# Mutating a nanobody against a DUF3237 domain-containing protein

Target, a DUF3237 domain-containing protein from Actinomycetes: MGIELLPLGTLTIVIDQHTVVGVTPAGKRIVGEALSCHWVGDRVNARQHGNMSHDWLMVHGDGSVSVDARLLLMTDDGAAITMTYRGKAAKPPAEGGVVFSTPVFETGDERYLWLNGIQAVAKGIREDKILTYEIYQLG

Starting nanobody, numbered sequentially along the chain: QVQLVESGGGVVQPGRSLRLSCAASGFTGILIWMGWYRQAPGKQRELVASISSDTGRTNYADSVKGRFTISRDNSKNTMYLQMNSLKPEDTAVYYCARLSVTRGALGKPTFYWGQGTQVTVSS

Backbone model:
């Protein structure tokens, strides 16, 4: 019994700005806002709805990074989908760190209910202010 | 074939205005983002202004805030940069840029550049 990676789409995030909360007992907290998010794929094409996409990033003492993001997306045909993911990078993405994350999805739209029952994984890189994730459904 | 064609550059005196245009053609992918970059002699290329395709939100470098305005005309597939109160330090080659993602199971984001247009601000 193995695991298969089935392409789900590409998520492109244009980073807007961030707030450095600073060093806390848990690590250095940075909260980032997205200027835009676009999910492009065969089965889903969606974009950020409003200003409702944020990443609650933590830089740990060893230089590794945890991401904790929540996105609100609207499909081209009008369905609302949430995408929430946590992830890890061995070093900050702004410094070339590759991010691996585990997106989960929620929606009430009949056309996309299948999203509620899948588990995805993603691999992301950042160049300048553009963060690109390749997303795969686990099968 | 995809093209980004800039126009509107030139030589102007300090305090004057210029309007740059960037006409896009041949794109079949999903437009994500558009922006203007500039590169002065001996310097790194820097982002000047950008506009998001989905929300229309704009962003500006601190050095141009309040003087430059980015806009677009979707019906003409054209982006503009209105540059007011120009200063000698604005002298650079200005490039329009576009981020688009190909359609498909795993779309590929690609950054496209125009050839650039020279802006020179001098007395």
């Amino acid at each position: 019994m193995g695991i298969e990676l089935l392409p789900l789409g590409t998520l492109t995030i244009v980073i807007d700005q961030h707030t450095v909360v600073g060093v806390t007992p848990a690590g250095k907290r940075i909260v980032g806002e997205a200027l835009s998010c676009h999910w492009v794929g065969d089965r889903v094409n969606a974009r950020q709805h409003g200003n409702m996409s944020h990443d609650w990033l933590m830089v740990h003492g060893d230089g590794s990074v945890s991401v904790d993001a929540r996105l609100l997306l609207m499909t081209d045909d009008g369905a609302a989908i949430t995408m929430t993911y946590r992830g890890k990078a061995a070093k900050p993405p702004a410094e070339g760190g590759v991010v691996f994350s585990t997106p989960v999805f929620e929606t009430g739209d009949e056309r996309y209910l299948w999203l509620n029952g899948i588990q995805a994984v993603a691999k992301g890189i950042r160049e300048d202010k553009i963060l690109t994730y390749e997303i795969y459904q686990l099968g | 074939q995809v093209q980004l064609v800039e126009s509107g550059g030139g030589v102007v005196q300090p305090g004057r205005s210029l309007r740059l245009s960037c006409a896009a053609s041949g794109f079949t992918g999903i437009l994500i983002w558009m922006g203007w970059y500039r590169q002065a002699p001996g310097k790194q290329r820097e982002l000047v202004a950008s506009i998001s395709s989905d929300t229309g939100r704009t962003n500006y470098a601190d050095s141009v805030k309040g003087r430059f305005t980015i806009s677009r005309d979707n019906s003409k597939n054209t982006m503009y940069l209105q540059m007011n109160s120009l200063k000698p330090e604005d002298t650079a080659v200005y490039y329009c840029a576009r981020l688009s993602v190909t359609r498909g199971a795993l779309g590929k984001p690609t950054f496209y550049w125009g050839q650039g247009t020279q802006v020179t601000v001098s007395s």

All structures and effects described here were computed from a structural model and, though likely, have not been checked by experiment.

## Ser53→Ala

Ser53→Ala left predicted binding unchanged relative to the starting nanobody, which remained the template, or best design so far. This CDR2 serine had formed a hydrogen bond with target His38, whereas alanine, lacking the hydroxyl, made no lasting contact. The bond apparently contributed little.

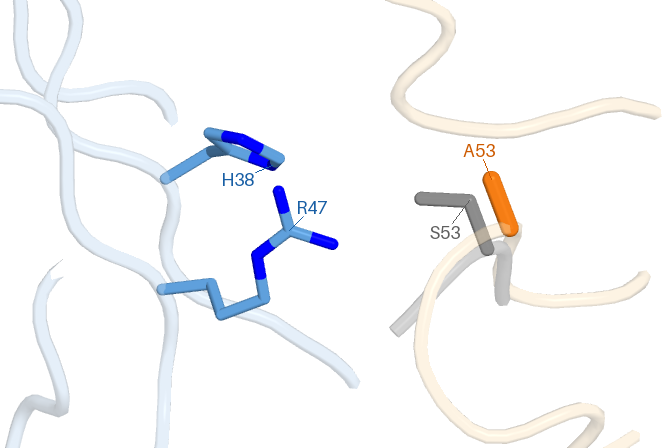
Ser53→Ala, with the old side chain in gray, the new one in orange, and target His38 and Arg47 in blue. Only one of the repeated predictions is pictured each time, with dashes for its possible hydrogen bonds; some don't hold up in repeat predictions, and the text doesn't count them.

## Ser52→Asn + Ala105→Pro + Leu106→Arg + Pro109→Ala

This variant ranked far worse. In the template, CDR2 Ser52 lay against target Leu35. In CDR3, the Ala105 backbone bonded to target Asp42, Leu106 nestled among target Pro7, Gly9, Glu134 and Tyr136, and Pro109 rested on target Thr10 and Thr132. The variant could not be placed reliably on the target, and no single mutation could be blamed.

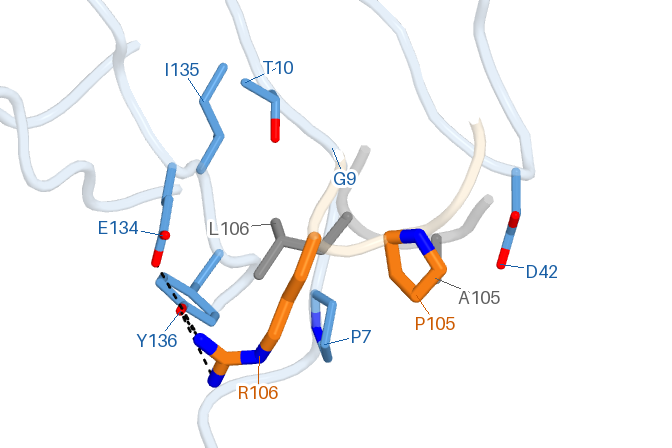
Leu106→Arg and Ala105→Pro near target Pro7, Gly9, Asp42, Glu134 and Tyr136.

## Trp33→Val + Ser53→Ala + Asp54→Gly + Pro109→Val

Together these mutations were predicted to strengthen binding, and the variant became the template. In CDR1, Val33 kept tryptophan's contact with target Val14 and added Leu35. Ala53 and Gly54 only grazed target Arg47, giving up the serine's hydrogen bond and the aspartate's contacts with target Ser36, His38 and Arg47. Val109 sat more loosely on the target's threonines than proline had. With contacts mostly lost, the gain had no evident explanation.

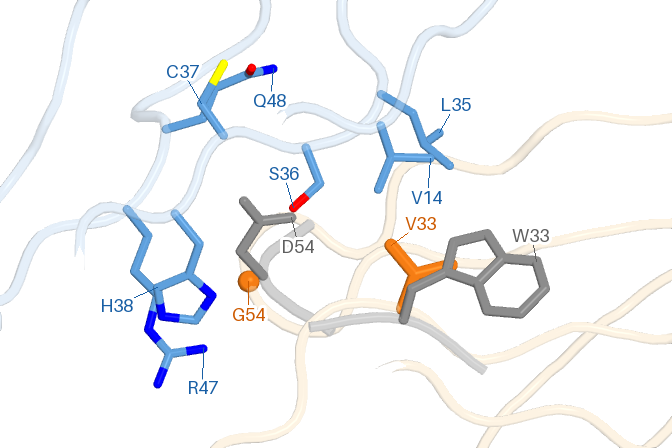
Asp54→Gly and Trp33→Val with target Val14, Leu35, Ser36, His38 and Arg47.

## Ser52→Asp + Gly54→Asp

The two aspartates ranked about level with the template and were not kept. Where contact had been faint, Asp52 formed a hydrogen bond with target Ser36 and leaned on Leu35, while Asp54 bonded to target His38 and made a salt bridge with Arg47. However, binder Arg57 lost its links to target Glu33 and Asn51. Those losses, and the cost of stripping water from carboxylates, may have cancelled the gains.

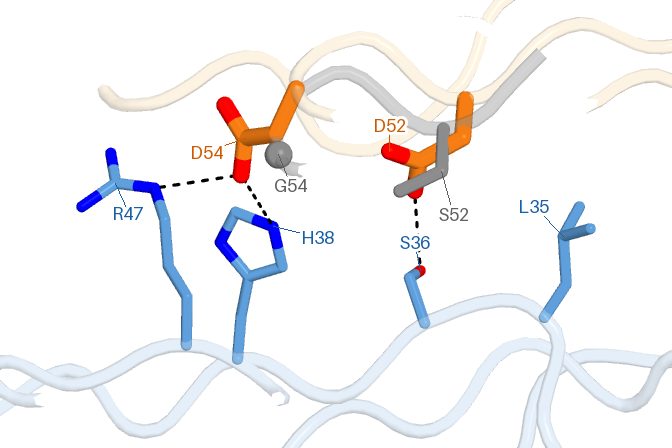
Ser52→Asp and Gly54→Asp beside target Leu35, Ser36, His38 and Arg47.

## Leu106→Arg

On its own, Leu106→Arg was predicted to destabilize the complex severely. Leucine had fitted against target Pro7, Gly9, Glu134 and Tyr136, but arginine left that patch and merely brushed target Thr10. It formed no salt bridge with the glutamate, suggesting that this site rewards nonpolar fit over charge pairing.

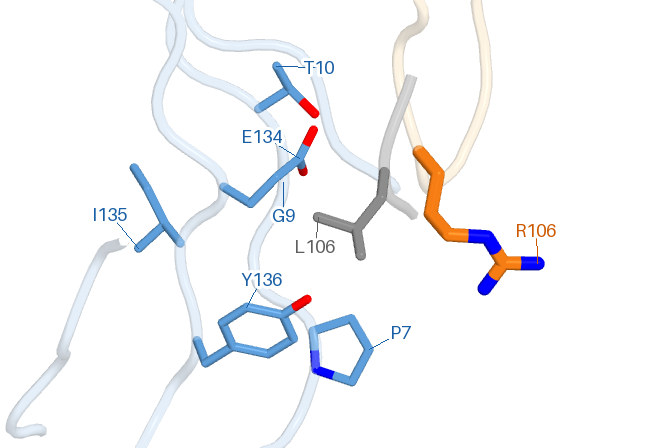
Leu106→Arg with target Pro7, Gly9, Thr10, Glu134 and Tyr136.

## Ser50→Phe

Predicted binding improved with Ser50→Phe, which joined the template. The small CDR2 serine had scarcely reached target Leu35, while the phenyl ring lay against target Val14 and Ile130. Covering these hydrophobic strand residues probably accounted for the gain. Elsewhere, binder Asn59 acquired a hydrogen bond to target Lys129, and binder Arg57 lost one to target Asn51.

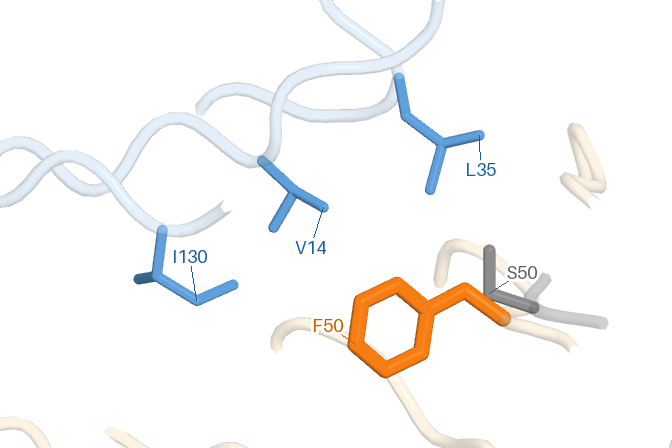
Ser50→Phe with target Val14, Leu35 and Ile130.

## Leu31→Ala + Arg57→Lys + Leu99→Phe + Gly107→Phe

This combination was predicted to impair binding greatly, and its position on the target was uncertain. Leu31 had only skimmed target His38, but Arg57 had formed salt bridges with target Asp16 and Glu33 and bonded to the Ala34 backbone. Leu99 had contacted target Ile130, and the Gly107 backbone had bonded to target Thr10. Lysine's narrower bonding options or a bulky ring in place of glycine could have hurt, though neither was tested alone.

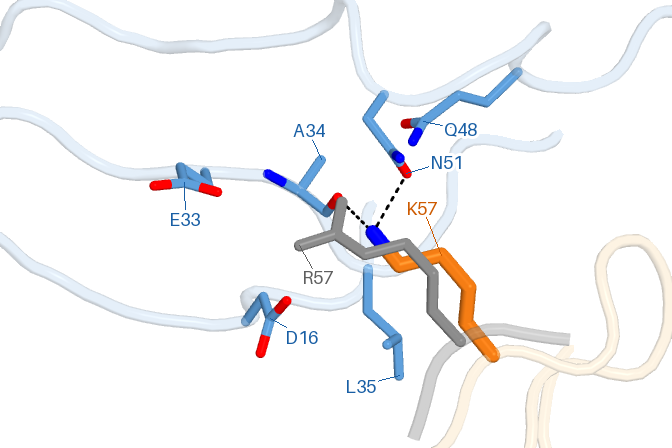
Arg57→Lys near target Asp16, Glu33, Ala34 and Asn51.

## Ser52→Phe + Ala53→Trp + Thr102→Met + Leu106→Val

Predicted binding was sharply reduced, and no dependable structure of the complex emerged. Binder Ser52, Ala53 and Thr102 had made little or no target contact, whereas Leu106 had occupied the patch around target Pro7 and Tyr136. Valine may have been too short there, or the new aromatic rings may have crowded CDR2.

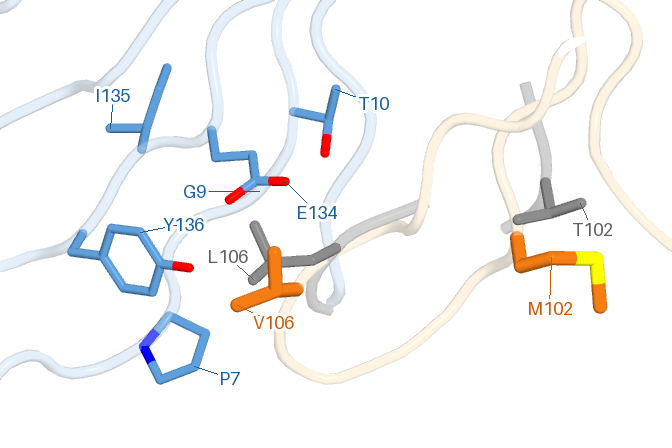
Leu106→Val and Thr102→Met, shown with target Pro7, Gly9, Glu134 and Tyr136.

## Arg57→Tyr + Thr102→Asp

The pair ranked far worse than the template. Tyr57 lay along target Leu35 and formed a hydrogen bond with Asn51, but gave up arginine's salt bridges to target Asp16 and Glu33 and its bond to the Ala34 backbone. Binder residue 102 hardly reached target Val40 in either form. Losing the positive charge beside acidic residues was the likelier cause, although the added aspartate may also have mattered.

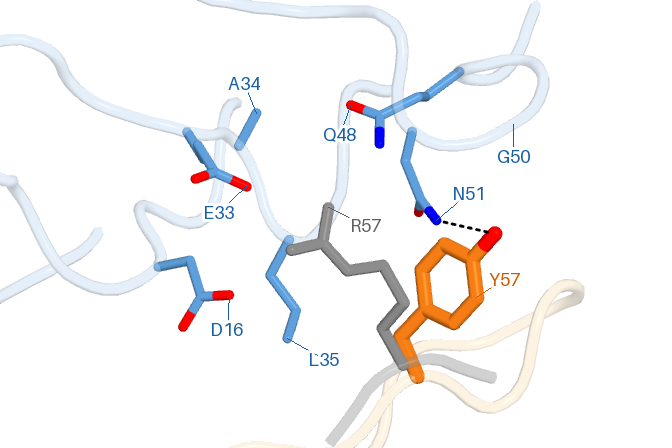
Arg57→Tyr with target Asp16, Glu33, Ala34, Leu35 and Asn51.

## Val33→Tyr + Thr55→Arg + Ala105→Asn + Leu106→His

These mutations were predicted to weaken binding. Tyr33 reached target Ile130 as well as Val14, and binder residue 55 stayed peripheral. Asn105 bonded to target Pro7 and Asp42 but lacked alanine's backbone pairing with target Gly9. Of leucine's partners, His106 kept only target Pro7, and the binder also lost contacts with target Asp128 and Lys129. The new interactions apparently could not make up for these losses.

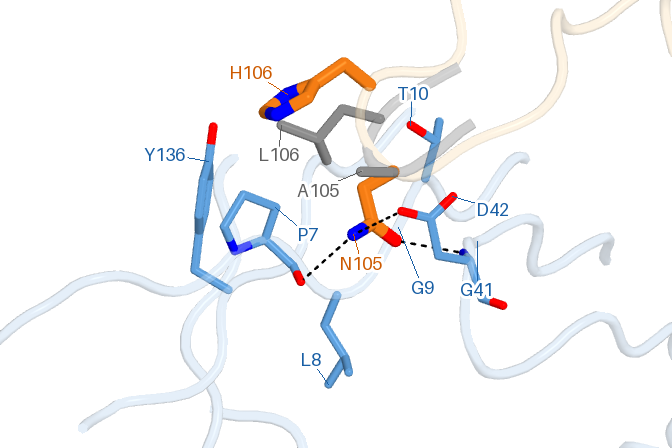
Ala105→Asn and Leu106→His near target Pro7, Leu8, Gly9, Asp42 and Tyr136.

## Ile32→Phe + Val33→Phe + Ser52→Met + Leu106→Thr

This variant ranked far worse and had no trustworthy binding geometry. In the template, Ile32 had met target Thr12 and His38, Val33 had met target Val14, and Ser52 had made only glancing contact. Enlarging all three may have overfilled the interface, while the small, polar Thr106 was probably a poor substitute for leucine against target Pro7 and Tyr136.

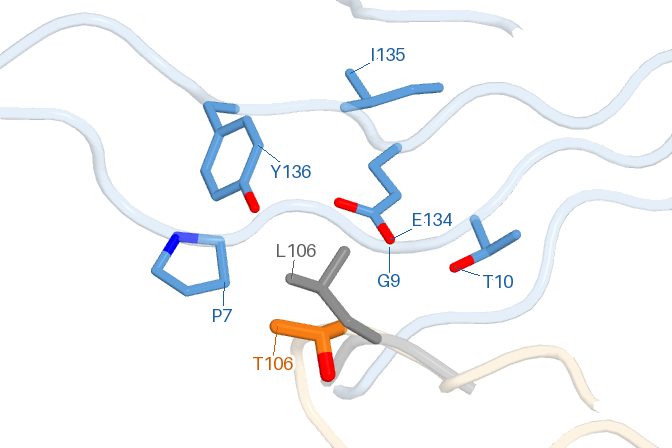
Leu106→Thr with target Pro7, Gly9, Glu134 and Tyr136.

## Thr55→Ser + Phe111→Leu

The double mutation was predicted to stabilize the complex and was carried into the template. In CDR2, Ser55 lost threonine's faint contact with target Leu35 and Gln48. In CDR3, Leu111 only grazed target Ile130, against which phenylalanine had rested. Binder Tyr37 also lost its hydrogen bond to target Asp128, so the contacts did not explain the improvement.

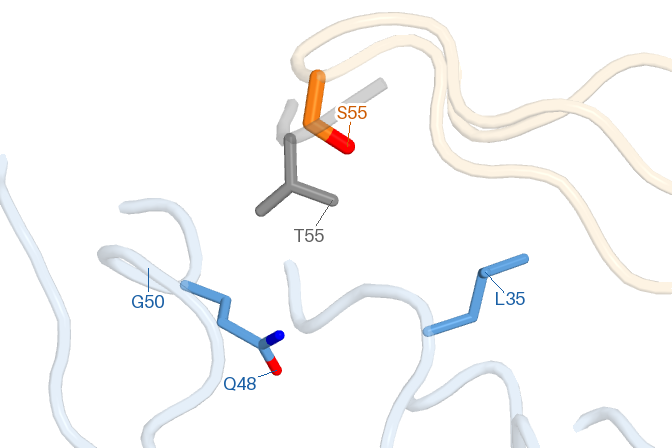
Thr55→Ser near target Leu35, Gln48 and Gly50.

## Val33→Trp + Phe50→Ser + Ser52→Asp + Val109→Pro

Restoring three starting residues alongside Ser52→Asp reduced predicted binding. Trp33 still met target Val14, Pro109 still met target Thr132, and Asp52 gained a hydrogen bond to target Ser36. Ser50, however, no longer covered target Val14 and Ile130, a plausible cause given the earlier single mutation there. Contacts from binder Ile32, Leu47 and Asn59 were lost too.

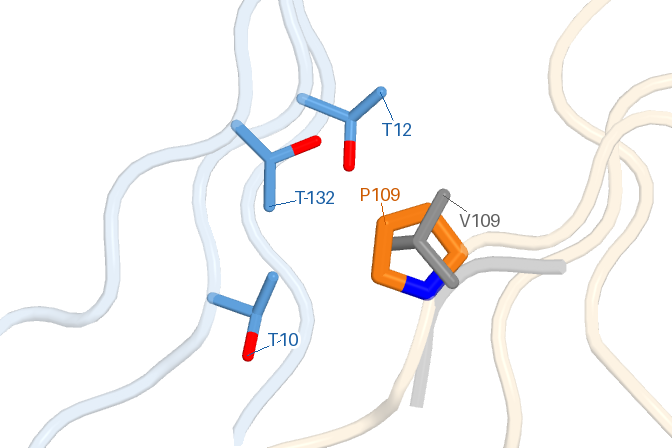
Val109→Pro beside target Thr10, Thr12 and Thr132.

## Leu99→Tyr

Leu99→Tyr made no appreciable difference to predicted binding, so leucine stayed. Both side chains rested on target Ile130, suggesting that this CDR3 position accepts either an aliphatic or an aromatic surface. The hydrogen bond from binder Tyr37 to target Asp128 returned without evident benefit.

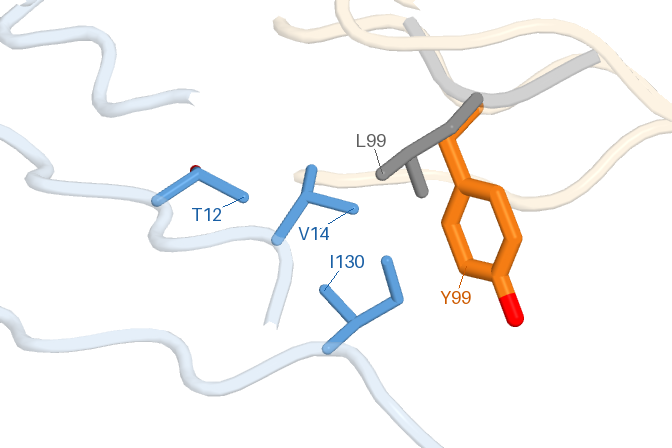
Leu99→Tyr with target Thr12, Val14 and Ile130.

## Thr58→Pro + Ala105→Trp

This pair was predicted to impair binding. Binder residue 58 remained at the fringe of target Leu35. Trp105 lay against target Pro7 and Asp42 and bonded to the latter, but alanine's backbone hydrogen bonds to target Gly9 and Asp42 were gone. The large ring may have displaced the loop, or proline may have strained CDR2.

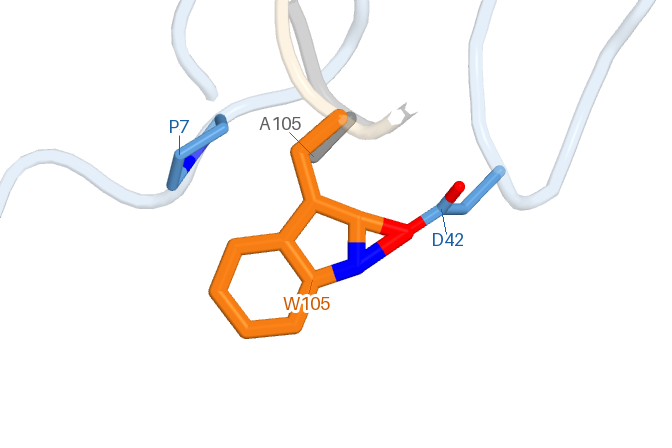
Ala105→Trp beside target Pro7 and Asp42.

## Leu31→Asn + Val33→Pro + Phe50→Ser + Ser52→Asp

These changes were predicted to destabilize the complex greatly, leaving its arrangement uncertain. Binder Leu31 and Ser52 had been marginal, but Val33 and Phe50 had both covered target Val14, with Phe50 also reaching target Ile130. Loss of that cover, perhaps with distortion of CDR1 by proline, was a possible cause.

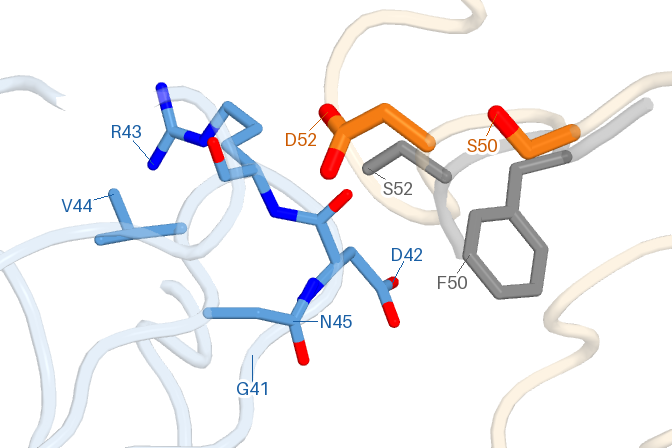
Ser52→Asp and Phe50→Ser, with the old binder laid onto the new pose, shown with target Gly41, Asp42, Arg43, Val44 and Asn45.

## Ile30→Asp + Arg57→Met + Gly107→Ser + Val109→Thr

The variant ranked worse. Asp30 traded isoleucine's contact with target Val40 for a hydrogen bond to His38. Ser107 added bonds to target Thr10 and Val40, and Thr109 shifted from target Thr132 to bond with Thr12. Against this, Met57 lost arginine's salt bridge to target Asp16 and its hydrogen bonds, binder Ala105 lost its pairing with target Gly9, and binder Leu106 slipped off target Pro7 and Gly9. These losses probably outweighed the new polar contacts.

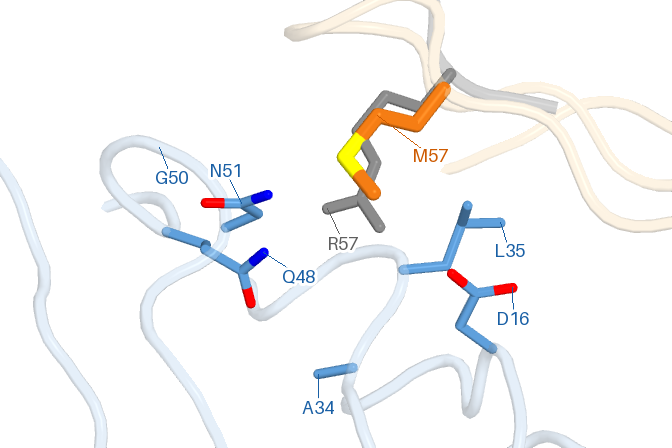
Arg57→Met near target Asp16, Ala34, Leu35 and Asn51.

## Gly54→Gln + Thr58→Phe

Predicted binding was essentially unchanged, and the template stood. Gln54 settled against target Arg47, which glycine had hardly reached, while Phe58 remained as marginal as threonine. Binder Asn59 lost hydrogen bonds to target Asp16 and Lys129, possibly offsetting any gain.

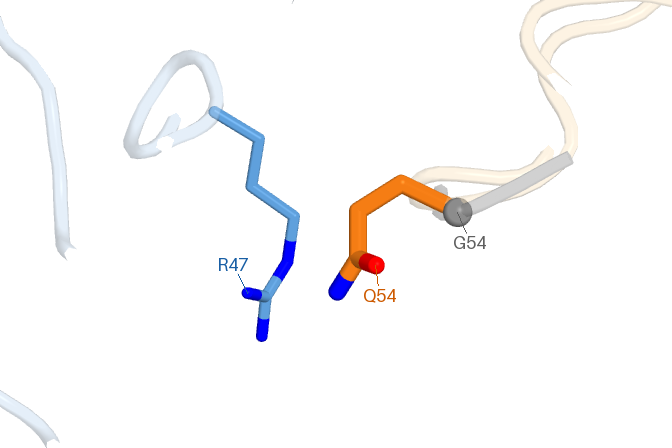
Gly54→Gln beside target Arg47.

## The resulting design and the target's preferences

The best design carried Trp33→Val + Ser50→Phe + Ser53→Ala + Asp54→Gly + Thr55→Ser + Pro109→Val + Phe111→Leu. It ranked far better than the starting nanobody, and its interface was predicted with confidence.

Final nanobody: QVQLVESGGGVVQPGRSLRLSCAASGFTGILIVMGWYRQAPGKQRELVAFISAGSGRTNYADSVKGRFTISRDNSKNTMYLQMNSLKPEDTAVYYCARLSVTRGALGKVTLYWGQGTQVTVSS

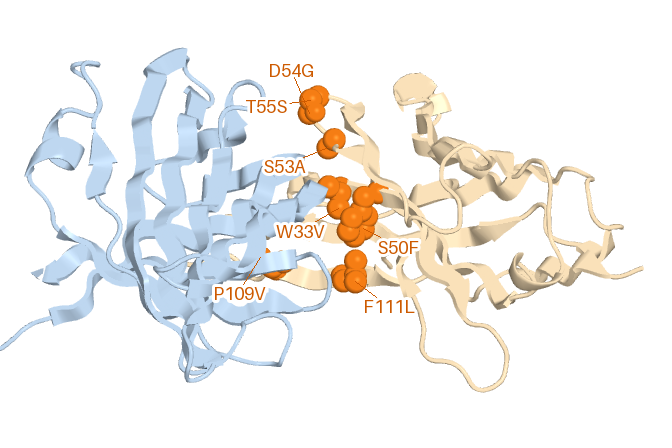
The whole final complex, with the target in pale blue, the binder in pale orange and side chains that differ from the start as orange spheres.

The predictions favored nonpolar side chains over the target's strands. The clearest cases, each isolated by a single mutation, were binder Phe50 over target Val14 and Ile130, and binder Leu106 among target Pro7, Gly9, Glu134 and Tyr136. Around them, binder Ile30 and Val101 met target Val40, binder Ile32 met target Thr12 and His38, and binder Val33, Leu99 and Val109 met target Val14, Ile130 and Thr132, respectively. Tyrosine served about equally well at binder position 99.

The favored polar contacts ran from binder Arg57 to target Asp16, Ala34 and Asn51, and from binder Asn59 to target Asp16 and Lys129. The small CDR3 residues Ala105 and Gly107 bonded through their backbones to target Gly9, Thr10 and Asp42. Every variant that replaced binder Arg57, Ala105 or Gly107 ranked worse, though always with other mutations present.

The predictions thus argued against replacing the binder's Leu106, returning Phe50 to serine and, less firmly, giving up Arg57 or enlarging residues 105 and 107. They showed no net reward for extra polar contacts from binder positions 52 to 54 to target Ser36, His38 and Arg47.